A binder for this site on a Salmonella lipoprotein faced a problem of mixed chemistry. The target's helices displayed leucine and valine among charged and amide side chains, so covering the nonpolar surface risked stripping water from polar groups that would then need new partners.

Target sequence: MKLRYAITLLLCLFLSACTLPDRFSDVAFQQLTLLQARSTRFLQDAARIPWQKETLLKDDRDIRQIFFQAERVARQRGDKHRLDNLALLKDHYLRLYARVMQHKQPLTYIQAERYQQQNNQVWKLAMQGECLRWGARCAQRDQNGVY

Starting nanobody: QVQLVESGGGLVQPGGSLRLSCAASGFTSDFNNLAAMGWFRQAPGQGLEAVAAIIFLGDKTYYADSVKGRFTISRDNSKNTLYLQMNSLRAEDTAVYYCAASRGLGKFRPSSITYWGQGTLVTVSS

Predicted starting complex, target first:
Amino acid sequence: MKLRYAITLLLCLFLSACTLPDRFSDVAFQQLTLLQARSTRFLQDAARIPWQKETLLKDDRDIRQIFFQAERVARQRGDKHRLDNLALLKDHYLRLYARVMQHKQPLTYIQAERYQQQNNQVWKLAMQGECLRWGARCAQRDQNGVY
Amino acid sequence: QVQLVESGGGLVQPGGSLRLSCAASGFTSDFNNLAAMGWFRQAPGQGLEAVAAIIFLGDKTYYADSVKGRFTISRDNSKNTLYLQMNSLRAEDTAVYYCAASRGLGKFRPSSITYWGQGTLVTVSS
Repeated sequence: MKLRYAITLLLCLFLSACTLPDRFSDVAFQQLTLLQARSTRFLQDAARIPWQKETLLKDDRDIRQIFFQAERVARQRGDKHRLDNLALLKDHYLRLYARVMQHKQPLTYIQAERYQQQNNQVWKLAMQGECLRWGARCAQRDQNGVY
Repeated sequence: QVQLVESGGGLVQPGGSLRLSCAASGFTSDFNNLAAMGWFRQAPGQGLEAVAAIIFLGDKTYYADSVKGRFTISRDNSKNTLYLQMNSLRAEDTAVYYCAASRGLGKFRPSSITYWGQGTLVTVSS
């Protein structure tokens, strides 16, 4: 094999590898997992009898703080794609929060089930999106980790 | 599995219009797992360029700067069909156009695509 072709192949591999933020993938997945868990808790609390306004406000503060931390990390790393995703996910959460709090009474069983299903689908797509960015690392994590 | 089949390509004069269609077929559960659909194009000797996308969360649309105001992406959920209306076509729009779908939330770029169509050629020439 001519040295020129070997150098060209190496440069192509190097350029491809340089586009992947190495450390950020683990933190991103953990933050999405935490947001899924806390939004699930928020919907569980929204269905509790009697109406638990203060508990829901505390859940909301926790979720917003996680979004704030996730956005800070993404900005510090210059991850524009992650910032765009977080904006879509935050908009989803804020619409869900508004629907729950407008109710001013516990969700019915059917409402809670539907909201949980919709919410879980959104977080599944978010985690799949991070998996597509990380390729083999996501597949390895799936094999070694929970879920 | 989702299968994507494009149609509507062809030869058109500059300033003309074409409408591309992308018929999606497959199991209902596979459709429910899609996060986005859209169009890429590849001109001869060029890389893939994202043209337009619909992000299903919030029904948000995205357009490349080169096509804003001239192209319109839309979908018909009752027919599982994606459309690209292309108006005011220019020679630089000549490319193979690919329908694409992603299973993950994220920017619509080639590395995030789960399903690709086979492509349809659009030629804009006098």

Every structure and binding effect described here was a computational prediction, not a measurement. Residues are numbered sequentially along each chain, without an antibody scheme.

At the start, the nanobody used all three binding loops. CDR1 met target Q121, K124 and L125, CDR2 lay over target L88, and CDR3 set its L105 among the target's leucines. Each mutant of the nanobody was built from the running best and compared with it.

## Mutant 1: I55->Y, L57->V, G106->Q

In CDR2, I55 grazed target L88, while L57 rested on target L88, H92 and V122. In CDR3, G106 hardly reached target N85. The three mutations were predicted to strengthen binding and were carried forward.

Y55 now lay against target L88, V57 kept V122, and Q106 met N85 and G129. Binder K60 and R109 gained salt bridges to target D91 and D84, respectively, and K107 gained a backbone hydrogen bond to target N85. Hydrogen bonds from binder N33 to target Q121 and binder R103 to target Q128 were lost, and K60 left target L88. Fuller packing and charge pairing probably outweighed these losses, though no single mutation could be credited.

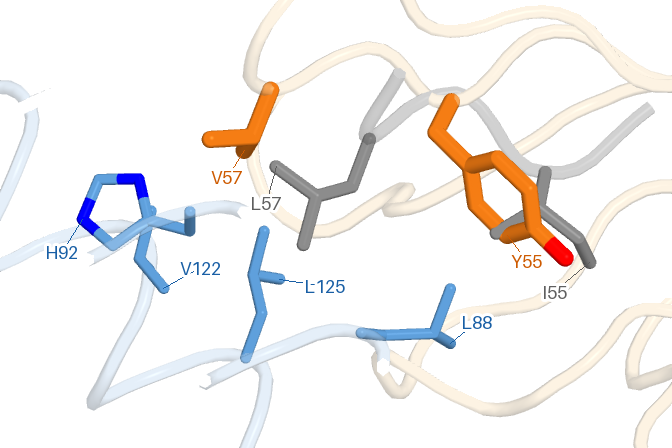
L57->V and I55->Y beside target L88, H92, V122 and L125, with old side chains gray, new ones orange and target residues blue. The close-ups each come from a single predicted structure, whose polar contacts are dashed; a bond that most other predictions lack is treated as absent in the text.

## Mutant 2: Q106->P, K107->I

Q106 had lain against target N85 and G129, and its CDR3 neighbor K107 had touched target D84 and made a backbone hydrogen bond to N85. Computed binding went down sharply. No reliable complex emerged, but proline restricts the backbone and lacks an amide hydrogen, so it may have distorted the loop just as a positive charge near target D84 was removed.

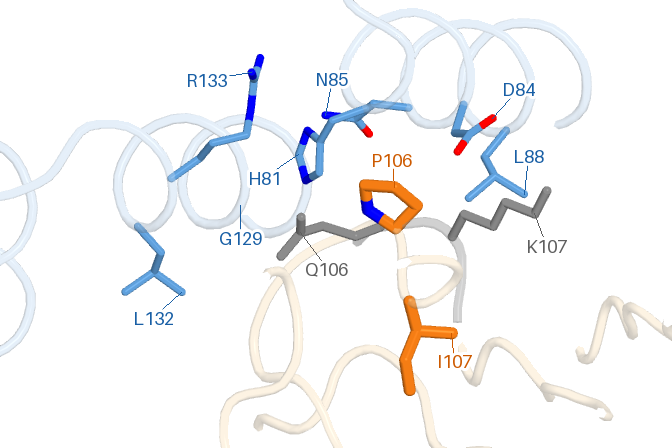
Q106->P and K107->I near target D84, N85 and G129.

## Mutant 3: L34->V, Y55->F

L34 in CDR1 had brushed target L125, and Y55 had covered target L88. The calculation strongly disfavored this pair.

F55 still met target L88, while V34 had no lasting contact. Binder R103 regained its backbone hydrogen bond and K107 formed a salt bridge with target D84, but binder L105 came away from target L88 and L89. The mutations may therefore have acted indirectly, by unseating CDR3.

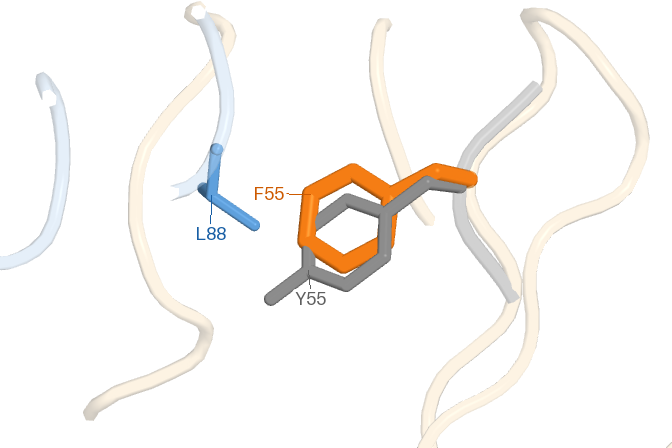
Y55->F beside target L88.

## Mutant 4: Q106->P, K107->V

These mutations replaced the glutamine at target N85 and G129 and the lysine at target D84 and N85. The modelled interaction became much weaker, and the nanobody could not be placed with confidence. Valine, like isoleucine, is uncharged and branches near the backbone, so the effects of adding proline and removing lysine remained entangled.

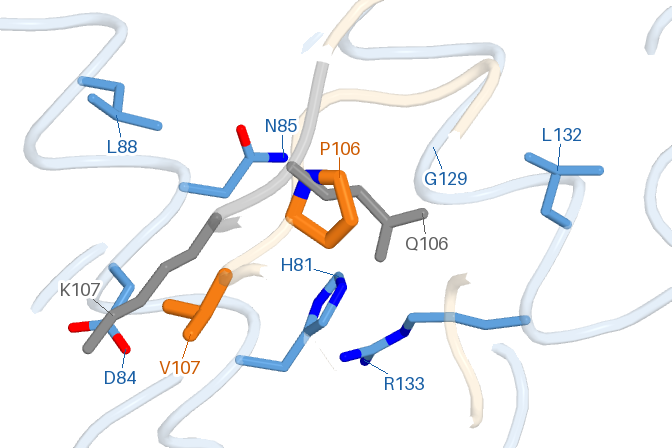
K107->V and Q106->P with target D84, N85 and G129.

## Mutant 5: A35->V, Y55->D, K60->R

A35 in CDR1 had sat against target L125, and Y55 against target L88. K60 in CDR2 had paired with target D91, close to the like charge of target R95. This mutant was predicted to bind far more weakly.

Its position on the target was uncertain. A carboxylate beside a leucine was one plausible cost, although crowding by V35 or repulsion between binder R60 and target R95 could also have contributed.

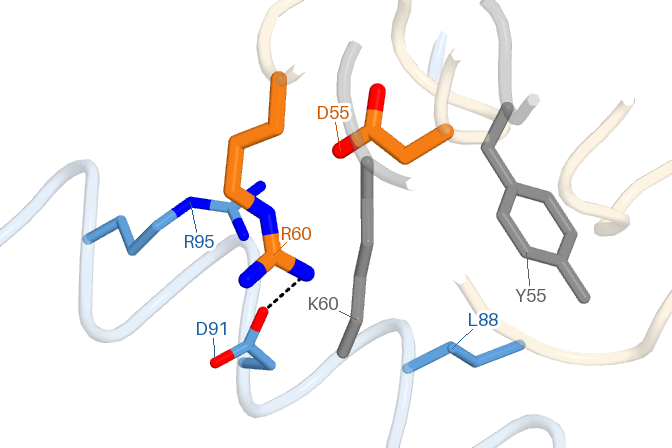
K60->R and Y55->D near target L88, D91 and R95.

## Mutant 6: Q106->L, T114->F

Q106 had contacted target N85 and G129, while T114, later in CDR3, had only skimmed target L132. Computed binding went down. L106 touched target G129 and R133 but left N85, and F114 found no steady partner. Leucine probably suited these polar surroundings less well than glutamine, and the added ring offered no evident compensation.

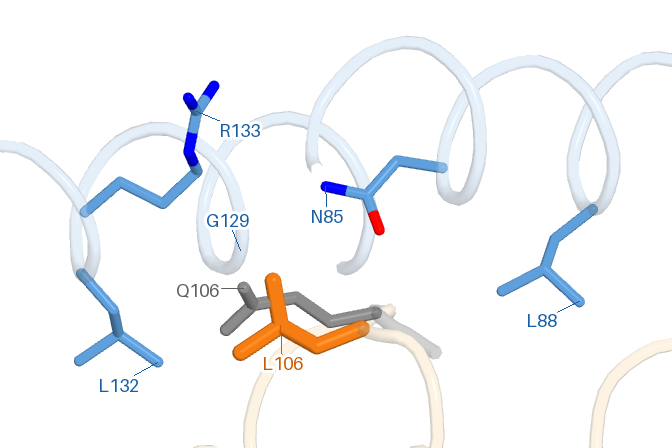
Q106->L among target N85, G129 and R133.

## Mutant 7: L105->F, S111->L

L105 had nestled against target L88, L89 and L125, with a hydrogen bond between its backbone and that of L125. S111, also in CDR3, had grazed target H81. The modelled interaction got stronger, and this mutant became the running best.

F105 kept the leucine's contacts and added target H92, V122 and A126, whereas L111 remained marginal. Binder N33 and R103 gained backbone hydrogen bonds to target Q128, and K107 gained a salt bridge with target D84. Better filling of the nonpolar patch by the ring was the likeliest explanation, though neither mutation was tried alone.

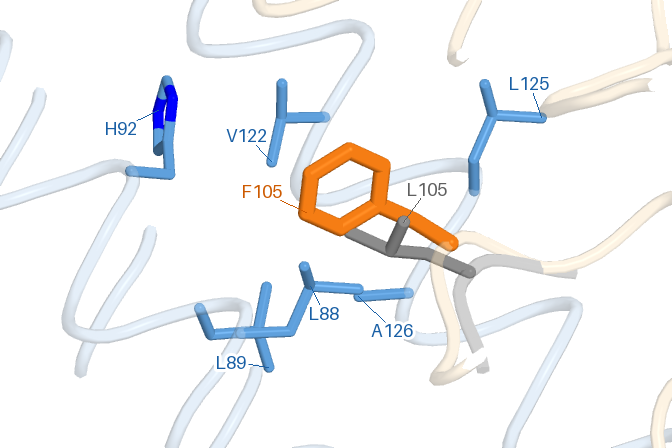
L105->F among target L88, L89, H92, V122, L125 and A126.

## Mutant 8: V57->G, D59->S

In CDR2, V57 had rested on target Q121 and V122, and D59 had lightly touched target R95. The mutations were predicted to weaken binding greatly, leaving no dependable arrangement to inspect. Glycine presumably gave up packing and loosened the loop, while serine removed a negative charge near the target arginine.

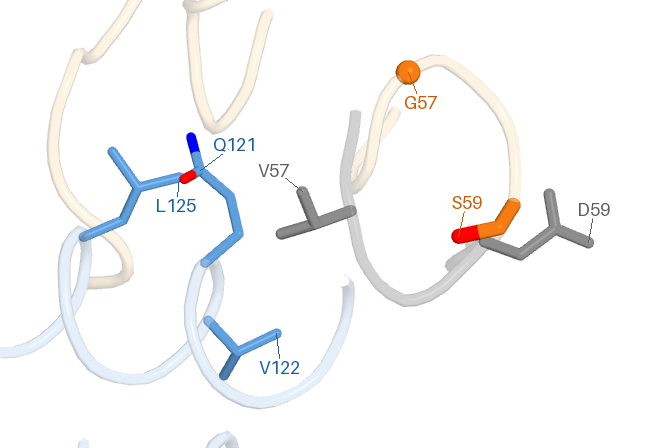
V57->G and D59->S, laid onto the earlier design's pose, with target Q121, V122 and L125.

## Mutant 9: D59->G, Q106->G, K107->I

D59 had bordered target R95, Q106 had met target N85 and G129, and K107 had bonded to target D84 and N85. Computed binding fell steeply, and the complex was poorly defined. The starting design had formed an interface with G106, so the cause may have been the combined loss of polar side chains and added loop flexibility.

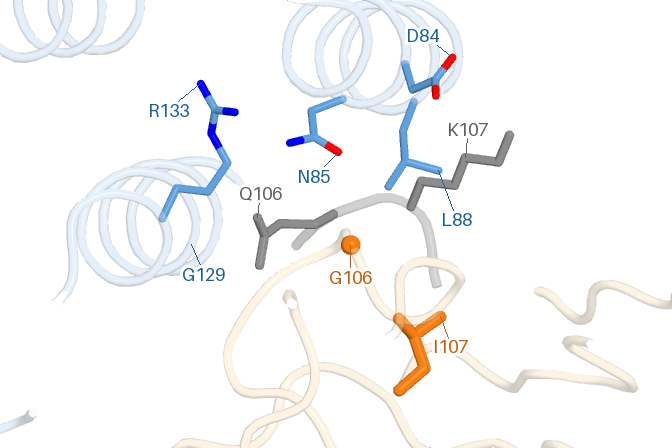
Q106->G and K107->I, superimposed on the earlier design's pose, near target D84, N85 and G129.

## Mutant 10: F105->L, Q106->P

F105 had spanned the patch around target L88, L89 and L125, with Q106 alongside at target N85 and G129. This combination was heavily disfavored by the calculation. Its contacts could not be trusted, but because earlier designs had accommodated L105, proline was the stronger suspect, probably compounded by loss of the ring.

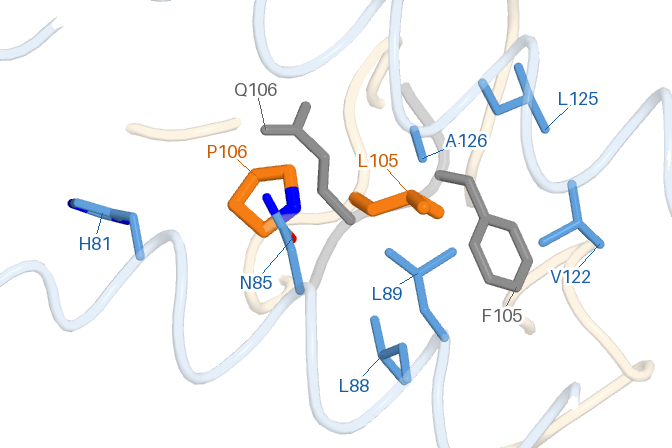
F105->L and Q106->P with target N85, L88, L89 and L125.

## Mutant 11: F105->L, Q106->P, F108->T

F105 had covered the target's leucine patch and Q106 had adjoined target N85 and G129, whereas F108 in CDR3 had made no persistent contact. Much weaker binding was predicted, again without a settled placement. The first two mutations had already been costly together, so little could be inferred about threonine beyond its failure to rescue them.

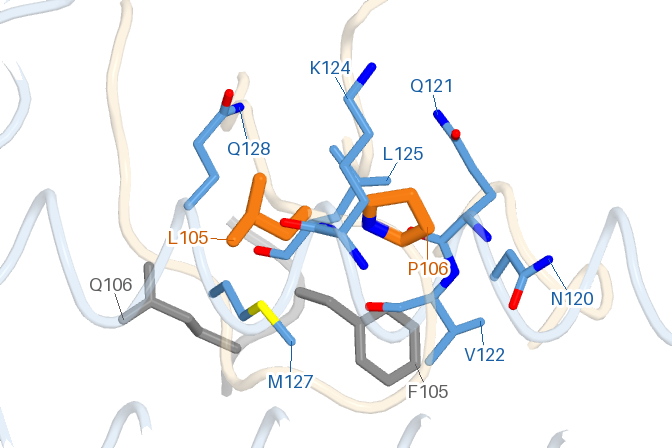
F105->L and Q106->P, laid onto the earlier design's pose, with target Q121, V122, L125 and Q128.

## Mutant 12: Y55->V, G58->A, R103->H

In CDR2, Y55 had leaned on target L88 and G58 had just reached target R95. R103 in CDR3 had lain along target L132 and made a backbone hydrogen bond to Q128. The modelled interaction weakened markedly.

No clear binding mode remained to explain why. Valine and histidine may have lacked the reach of the residues they replaced, or alanine may have strained the CDR2 turn.

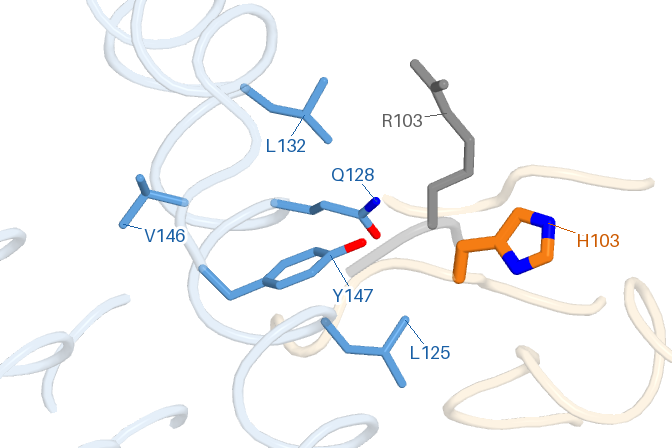
R103->H near target L125, Q128 and L132.

## Mutant 13: V57->I, K107->V

V57 had touched target Q121 and V122, while K107 had held its salt bridge to target D84 and backbone hydrogen bond to N85. The mutant was predicted to bind far more weakly, and its geometry was unresolved. Isoleucine added only one carbon where the starting design had carried leucine, which made loss of the lysine the more plausible cause, without excluding crowding.

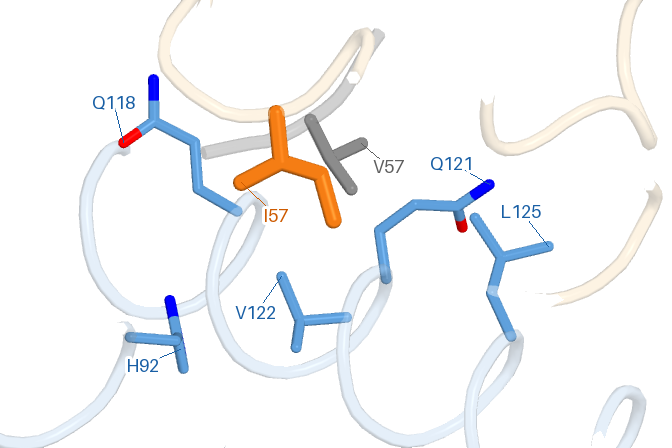
V57->I, overlaid on the earlier design's pose, beside target Q118, Q121 and V122.

## Mutant 14: N33->W, V57->W, K107->L

N33 in CDR1 had made a backbone hydrogen bond to target Q128, V57 had abutted target Q121 and V122, and K107 had engaged target D84 and N85. Computed binding dropped a long way, with no credible complex. The bulky tryptophans may not have fitted, and leucine could not replace the lysine's charge.

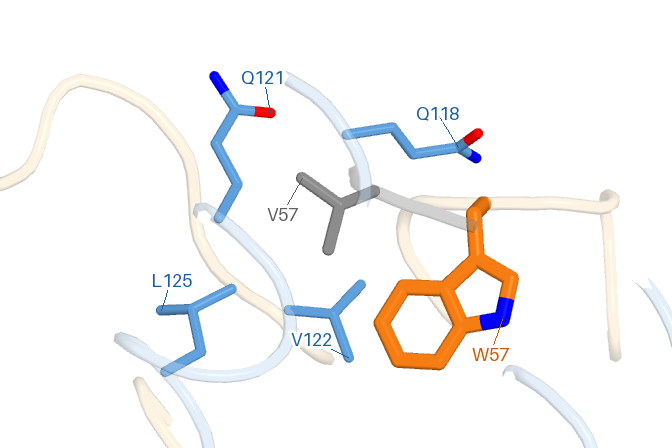
V57->W beside target Q118, Q121, V122 and L125.

## Mutant 15: A35->V, G104->T, F105->L

All three original residues had adjoined target L125: A35 lay against it, G104 in CDR3 skimmed it along with target G129 and L132, and F105 covered it and its neighbors. The calculation disfavored these mutations by a wide margin. New contacts could not be assigned, but extra bulk at binder positions 35 and 104 may have held the loops off the helix while leucine filled less of the patch.

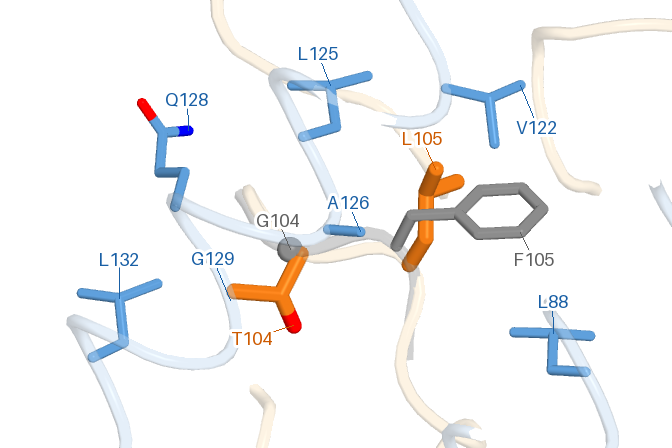
F105->L and G104->T, laid onto the earlier design's pose, near target L88, L125, G129 and L132.

## Mutant 16: N33->S, R103->Y

N33 and R103 had both made backbone hydrogen bonds to target Q128, and R103 had also rested on target L132. Replacing them was predicted to weaken binding severely, and the nanobody's position became uncertain. Backbone bonds can survive a change of side chain, so the mutations may have altered the loop shapes that presented them.

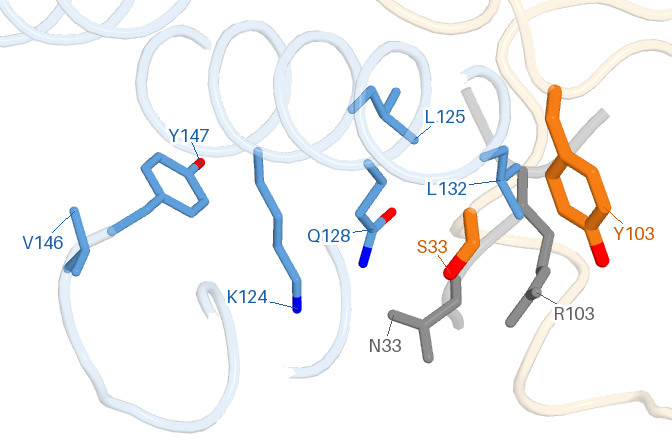
R103->Y and N33->S near target K124, Q128 and L132.

## Mutant 17: L111->S, T114->S

These CDR3 residues had made only glancing contact, L111 with target H81 and T114 with target L132. Computed binding went up, and both serines entered the running best.

Each remained peripheral. Binder K60 came to lie against target R95, and binder R109 lost a hydrogen bond to target H81, changes that did not explain the gain. The return to S111 did support the inference that F105 had driven the improvement in mutant 7.

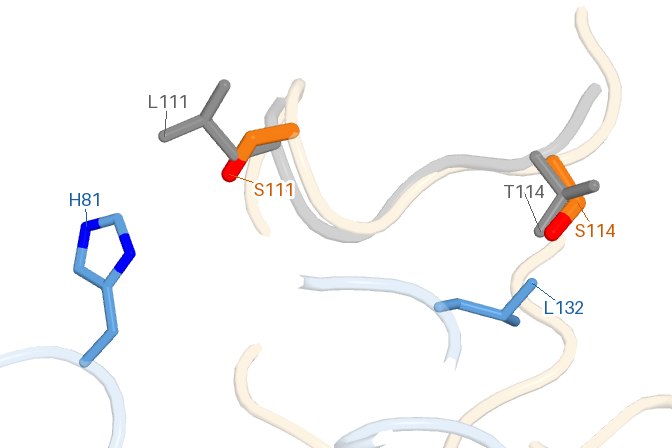
L111->S and T114->S with target H81 and L132.

## Mutant 18: N32->M, R109->L

N32 in CDR1 had formed a backbone hydrogen bond to target Q121. R109 in CDR3 had lain against target H81 and paired with D84. The modelled interaction got weaker, so the running best stood.

M32 had no stable contact, and L109 scarcely reached target H81. CDR2 traded some contacts for others, including a new backbone hydrogen bond from D59 to target R95, while binder N33 lost a hydrogen bond to target K124. The lost salt bridge and CDR1 bonds probably outweighed those gains.

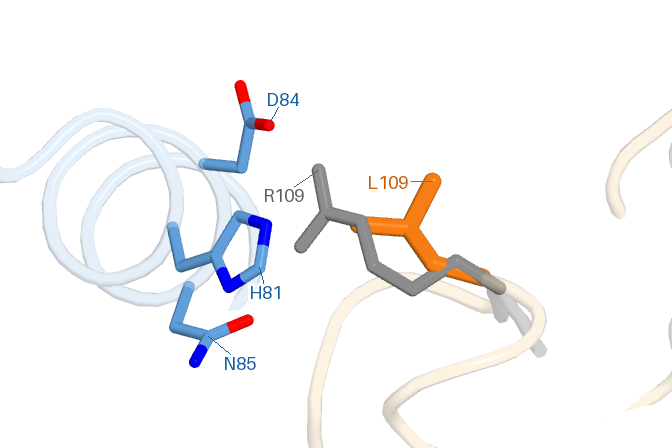
R109->L beside target H81, D84 and N85.

## The overall best

Mutant 17 ranked highest and was predicted to bind far more tightly than the starting design, with a confidently modelled interface. It carried I55->Y, L57->V, L105->F, G106->Q and T114->S.

Its sequence: QVQLVESGGGLVQPGGSLRLSCAASGFTSDFNNLAAMGWFRQAPGQGLEAVAAIYFVGDKTYYADSVKGRFTISRDNSKNTLYLQMNSLRAEDTAVYYCAASRGFQKFRPSSISYWGQGTLVTVSS

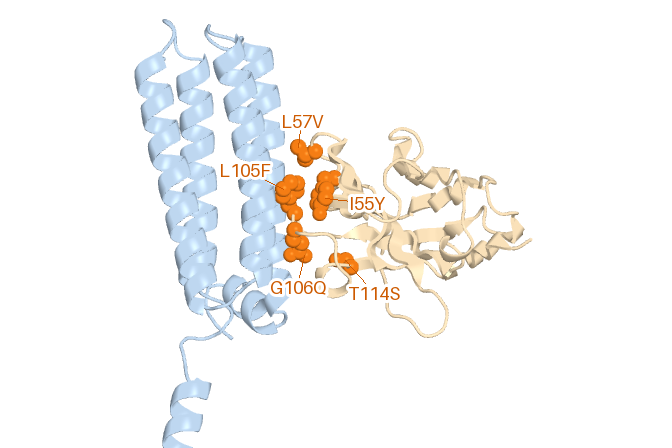
The whole final complex, with the target pale blue, the binder pale orange and side chains that differ from the start as orange spheres.

## What the target asked of a binder

The predictions favored a well-filled nonpolar center. Binder F105 covered target L88, L89, V122, L125 and A126 while bonding backbone to backbone with L125. Around it, the favored binder residues were tyrosines at 55 and 62 against target L88, a compact valine at 57 against target V122, and small residues at 35 and 104 beside target L125.

At the rim, they favored polar complements: binder K107 and R109 for the negative charge of target D84, Q106 beside target G129, and N32, N33 and R103 for hydrogen bonds to target Q121, K124 and Q128, respectively.

The calculation disfavored mutants with proline at binder position 106, nonpolar replacements at 107 or 109, glycine or tryptophan at 57, added bulk at 35 or 104, or loss of Y55 or R103. Because every mutant combined mutations, these were cautions about combinations, and the most often repeated were against proline at 106 and loss of the lysine at 107.